Mutating a minibinder against a bacterial DUF1788 domain-containing protein

Target, a bacterial DUF1788 domain-containing protein: MSKIDLLLQNYHKHVRTPWQTDAAAMQRVWFCIYDPHDELNLRTKLEEFELATLQSSKKWTQYDLTDSFAEWLSGHKYAEQYFKNPSLLNTILADYKSYLVNIISQQIKESQADGNTVLALYGVGSLFGFLKVKELVEKVAPLVPGRLVVFFPGTHENNTYRLLDGYDGWGYLAVPITSEKEL

Starting minibinder: NDERKEKAKAFALIIRFKNLLKNTSDDDEKIEFFEMLIVEAKSEFKGPLAKEVKKEFKKIFKQ

All structures and binding outcomes described here were predicted by computation, and none was measured.

1. The first round introduced F11L/A12P into the binder's first helix, where F11 lay against target L73, Y82, F83, P86 and L89, and A12 against target F69 and F130. Predicted affinity decreased sharply. The variant could not be placed reliably on the target, perhaps because proline disrupted the helix while leucine filled less of the hydrophobic patch.

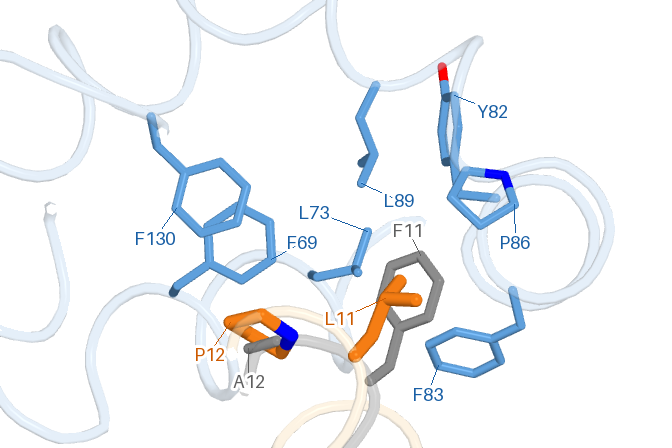
F11L/A12P beside target F69, Y82, F83 and F130, with old side chains gray, new ones orange and target residues blue. These views use one predicted model apiece and draw its polar contacts as dashes; the text counts only contacts that most of the models share.

2. A8L/L20F enlarged two binder residues: A8, which touched target A70, S74 and F83, and L20, which touched target F128. The pair was predicted to be harmless, and the starting design remained the current lead. L8 also reached target L73, whereas F20 only grazed target G129, L164 and D165. Both sites apparently had room for more bulk.

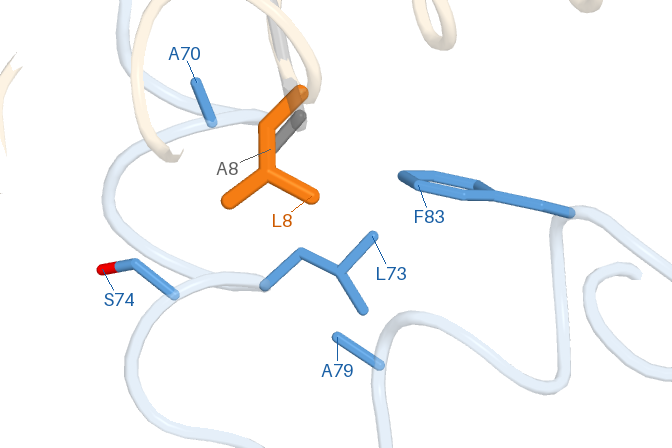
A8L with target A70, L73, S74 and F83.

3. In K9I/E35T, the binder's K9 had formed a salt bridge with target D67 and touched target A70; E35 had no lasting partner. Predicted affinity was essentially unchanged. I9 retained only A70, and T35 stayed unengaged. The bridge seemed dispensable, possibly because binder K5 now leaned on D67.

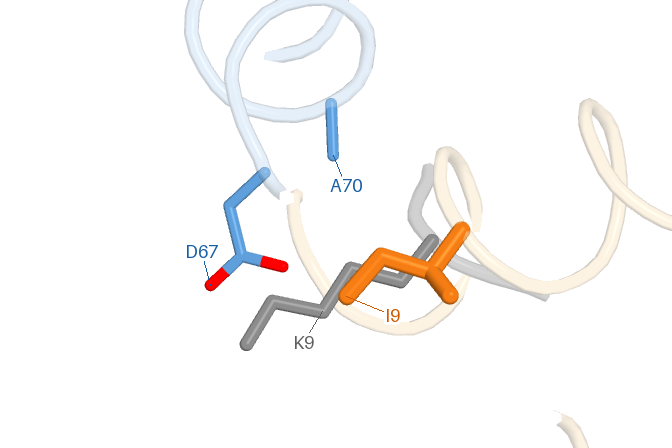
K9I with target D67 and A70.

4. R4M/R16L replaced two binder arginines. R4 had hydrogen-bonded to the backbone of target S74 and H76, and R16 had rested on target S126. Predicted affinity held steady. M4 lay against target S74, E80 and F83, and L16 against target S126, F128 and F130, so added packing may have offset the lost hydrogen bonds.

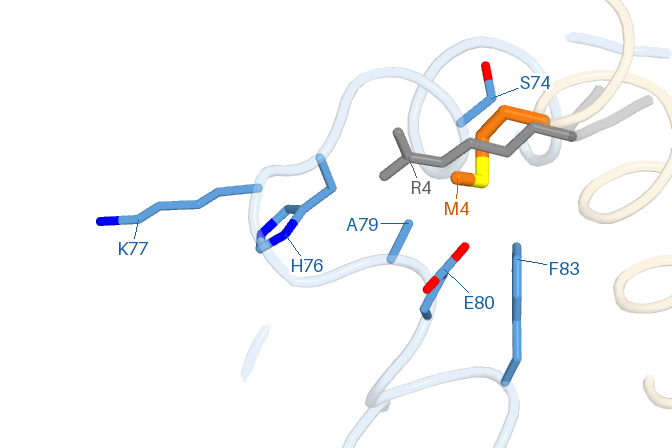
R4M with target S74, H76, E80 and F83.

5. L20F returned as L20F/E29Q, altering the binder's contact with target F128 and its second-helix salt bridge from E29 to target R162. The mutations were predicted to be neutral. F20 settled on target L164 and D165, and Q29 still touched R162. Binder D26 took over the bridge, which may have masked the loss.

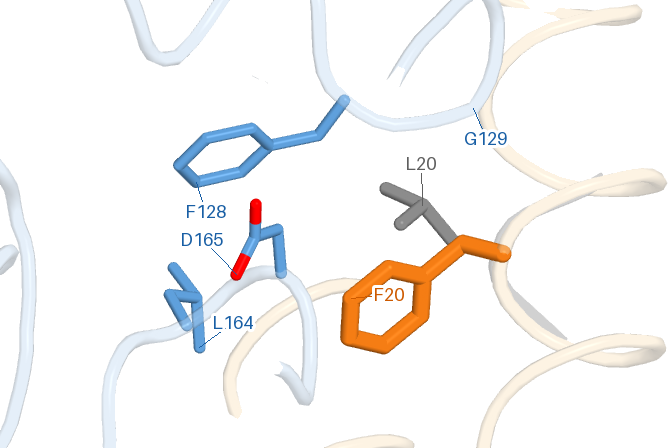
L20F with target F128, G129, L164 and D165.

6. A8Q/E40D changed the binder alanine facing target A70, S74 and F83, along with a glutamate that made no stable target contact. Predicted affinity decreased, and no dependable binding arrangement emerged. Since leucine had fitted at position 8, glutamine's polarity was a likelier cause than its size, although E40D could have contributed.

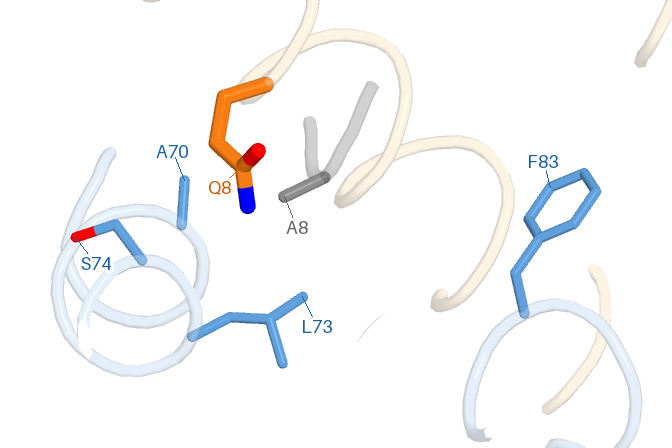
A8Q with target A70, L73, S74 and F83.

7. A8P/K9Q revisited the same alanine and the neighboring lysine that paired with target D67. There was no appreciable change in predicted affinity. P8 touched only target F83, Q9 hydrogen-bonded to D67, and binder R4 lost its backbone hydrogen bonds to the target. The contacts did not explain why a helical proline was tolerated here.

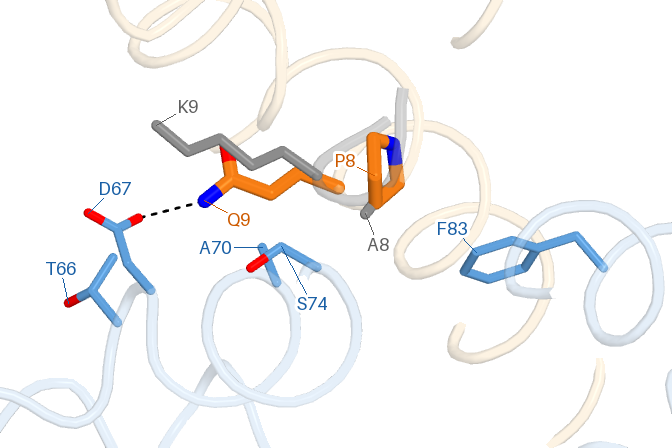
A8P/K9Q with target D67, A70, S74 and F83.

8. E29L/E32W replaced the second-helix glutamates that bridged to target R162 and touched target H37, respectively. This was predicted to be neither helpful nor harmful. L29 met target L164, W32 spread over target P36, F128, P153 and L164, and binder D26 again paired with R162. More hydrophobic contact here was evidently not enough in itself.

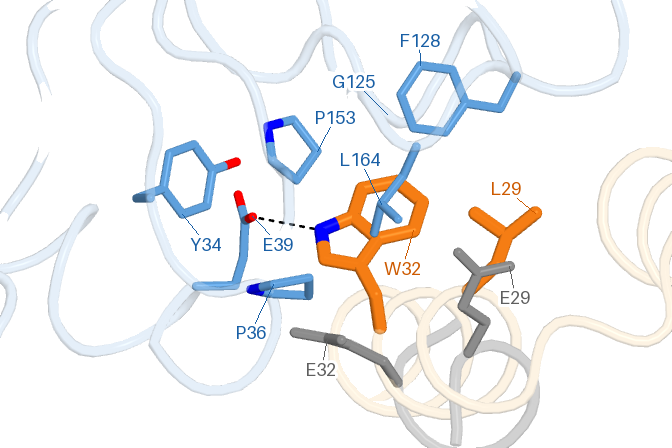
E29L/E32W with target P36, F128, P153 and L164, the old binder superimposed on the new pose.

9. M36L/E44R also concerned the binder's second helix, where M36 touched target P36 and L164, and E44 sat near the like-charged target D67. Predicted affinity increased greatly, making this variant the current lead. L36 nestled against target P36 and H37, while R44 formed a salt bridge with D67. Turning repulsion into attraction was the most plausible explanation, though neither mutation was tested alone.

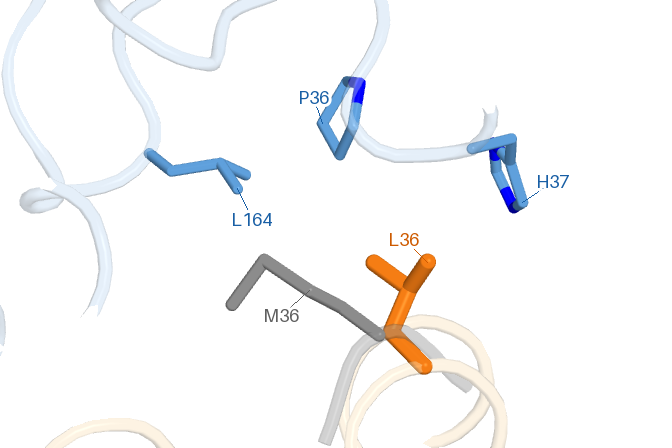
M36L with target P36, H37 and L164.

10. K5Q/R44L altered binder K5, which only brushed target A70 and S74, and the arginine now paired with target D67. The combination was predicted to be very harmful and was discarded. Q5 remained marginal, skimming target A70, E71 and S74, and L44 had no persistent partner. Removing two positive charges near acidic target residues, particularly the bridge to D67, probably accounted for the drop.

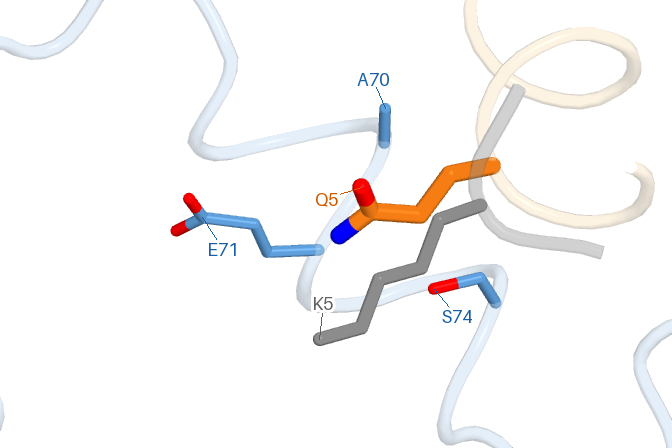
K5Q with target A70, E71 and S74.

11. Next came F11I/L36Y. In the current lead, F11 contacted target F69, L73, Y82, F83, P86 and L89, and L36 contacted target P36 and H37. Predicted affinity stayed about level. I11 kept only F83 and P86, but Y36 covered target P36, F128 and L164, and binder A8 reached L73. These gains may have compensated for the missing ring.

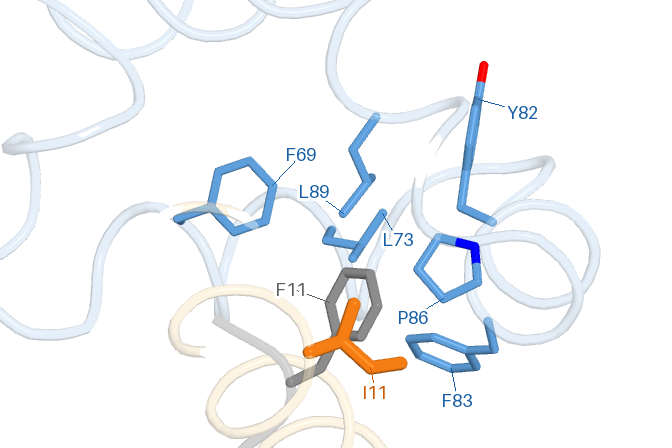
F11I with target F69, L73, Y82, F83, P86 and L89.

12. F11L/L20Y exchanged the same phenylalanine and binder L20, by then only loosely touching target F128 and L164. Predicted affinity decreased. L11 held just target F83 and P86, and Y20 made glancing contacts around target L164 and D165, apparently too little to compensate. The complex still formed in the model, hinting that proline had worsened round 1, although the backgrounds differed.

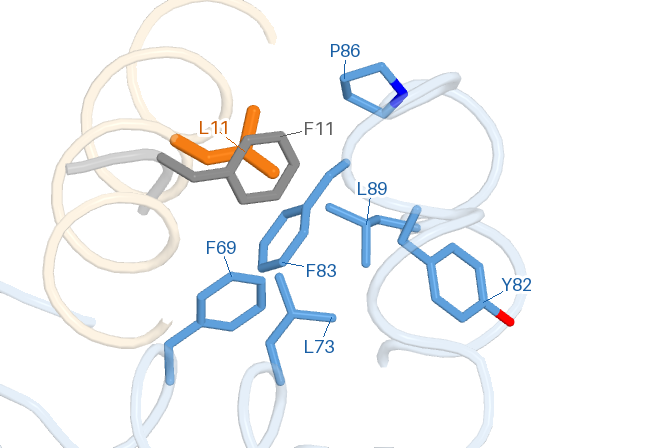
F11L with target F69, L73, Y82, F83, P86 and L89.

13. F11V/E29Y combined a further mutation of that phenylalanine with one at binder E29, which now scarcely reached target R162. The pair was predicted to be harmful. V11 touched only target P86. Y29 packed against target R162, L164, G166 and Y167 and hydrogen-bonded to the backbone of target L163, yet this seemingly could not make up for the vacated hydrophobic patch.

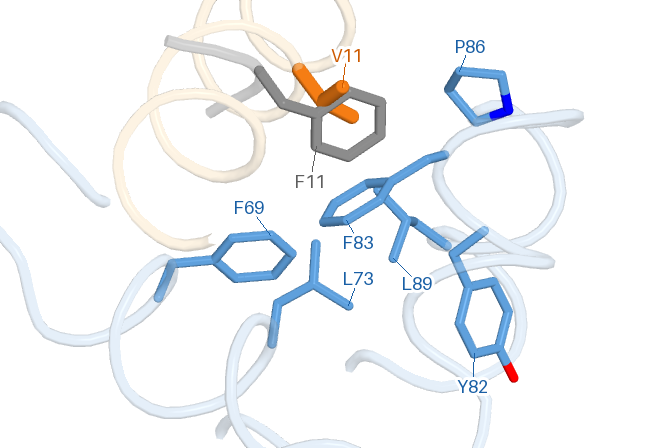
F11V with target F69, L73, Y82, F83, P86 and L89.

14. In R16F/E32K, binder R16 had hydrogen-bonded to target S126 and the backbone of target G125, while E32 had touched target H37. A decrease in affinity was predicted. F16 turned to target F128 and L164, K32 disengaged, and binder N19 lost its hydrogen bond to the backbone of target G129. As leucine had been tolerated at position 16, the ring's bulk may have mattered more than its lack of polarity; the charge reversal could also have been responsible.

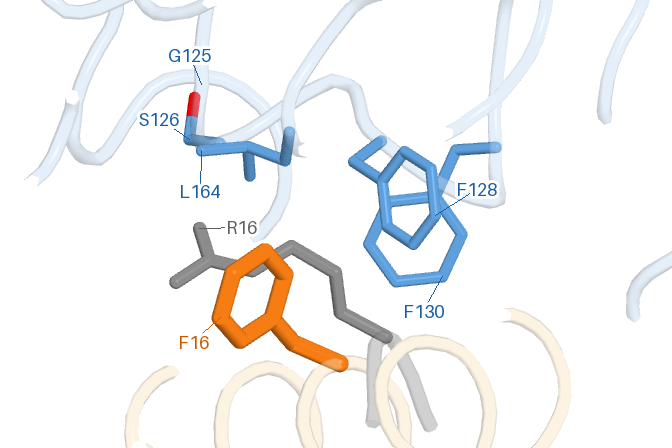
R16F with target G125, S126, F128 and L164.

15. A12E/F33D placed acids where binder A12 had met target F69 and F130, and binder F33 had met target L164. Predicted affinity fell steeply. E12 remained against both aromatic rings, and D33 lost contact. Pressing a charge against nonpolar surface and surrendering hydrophobic packing were both plausible costs.

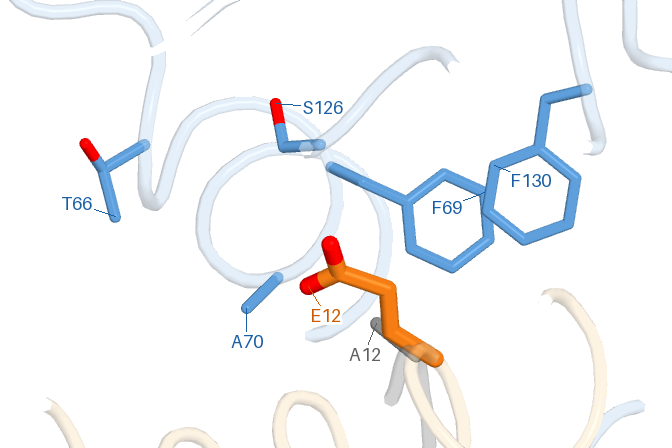
A12E with target F69, A70, S126 and F130.

16. K7R/R16N changed binder K7, which bridged to target E80 and touched target F83, and the arginine bonded to target G125 and S126. The mutations were predicted to be helpful, and both entered the current lead. R7 preserved the lysine's contacts, N16 hydrogen-bonded to the backbone of target S126 and F128, and binder K5 gained a salt bridge to target E71. Arginine had made the same backbone bonds in less successful variants, so any advantage of asparagine may have come from making them with a shorter, less flexible side chain.

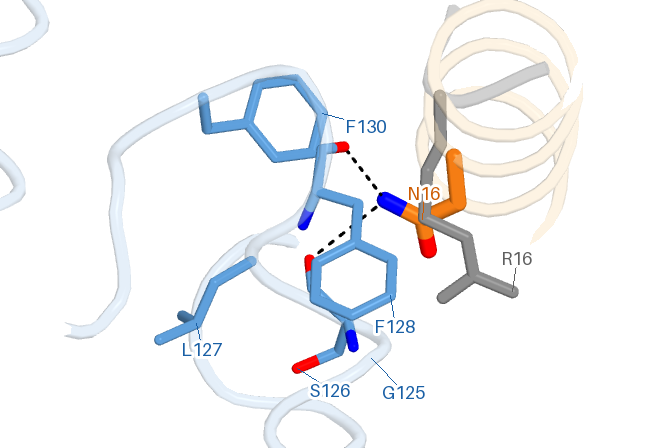
R16N with target G125, S126, L127 and F128.

17. K5L/V39E replaced the binder lysine that paired with target E71 and touched target S74, plus a valine with no regular target contact. Predicted affinity increased again, and the current lead took both mutations. L5 packed along target A70, E71 and S74, while E39 found no partner. Snug packing on this helix may have been worth more than an exposed salt bridge, though an indirect effect of V39E remained possible.

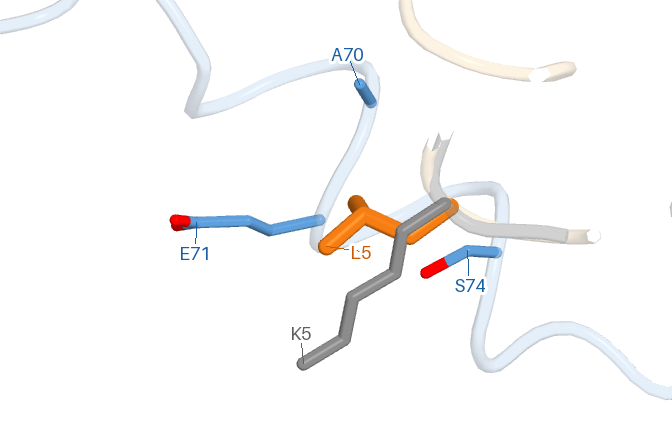
K5L with target A70, E71 and S74.

18. L5A/N23F altered that leucine and binder N23, which hydrogen-bonded to the backbone of target D165 and touched target G166. A large decrease in predicted affinity followed. A5 hardly reached target A70 and S74, and F23 moved onto target F128 and Y167. The binder also lost its N16 hydrogen bond to target S126 and its E29 bridge to target R162. Thinner packing and a disturbed polar network could each have contributed.

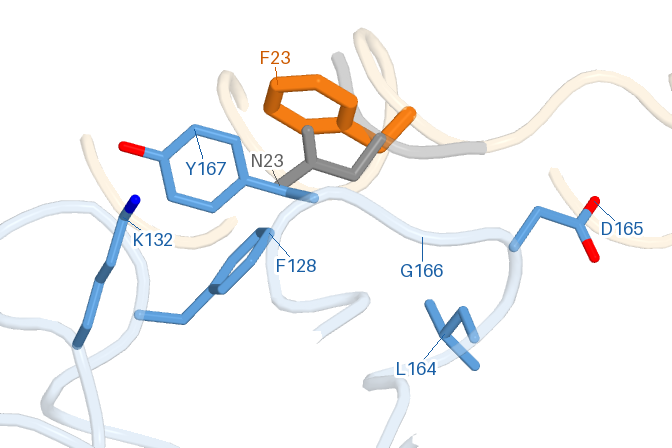
N23F with target F128, D165, G166 and Y167.

The best design was that of round 17, carrying K5L/K7R/R16N/M36L/V39E/E44R. It had a confidently modelled interface and a predicted affinity far above that of the starting design.

Final minibinder: NDERLERAKAFALIINFKNLLKNTSDDDEKIEFFELLIEEAKSRFKGPLAKEVKKEFKKIFKQ

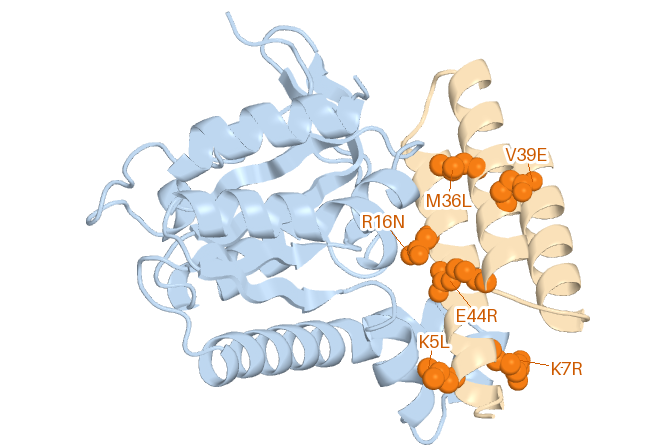
The final complex, with the target pale blue, the binder pale orange and side chains that differ from the start as orange spheres.

Because mutations came in pairs, preferences at single positions were inferences. The predictions favored a nonpolar face on the binder's first helix: leucine at position 5 against target A70, E71 and S74, a nonpolar residue at 8, phenylalanine at 11 in the patch around target Y82 and F83, and alanine at 12 beside target F130. They favored asparagines at 16 and 23 to bond with the target backbone at S126, F128 and D165, and arginines at 7 and 44 opposite target E80 and D67. On the second helix, they favored hydrophobic residues at 33 and 36 against target L164 and P36, respectively, while positions 4, 9, 20 and 29 elsewhere in the binder appeared more forgiving. The choices to avoid, by these predictions, were glutamine at 8, smaller side chains at 11 without compensating packing, proline at 12, acids at 12 or 33, phenylalanine at 16 or 23, and loss of the leucine at 5 or the positive charge at 44.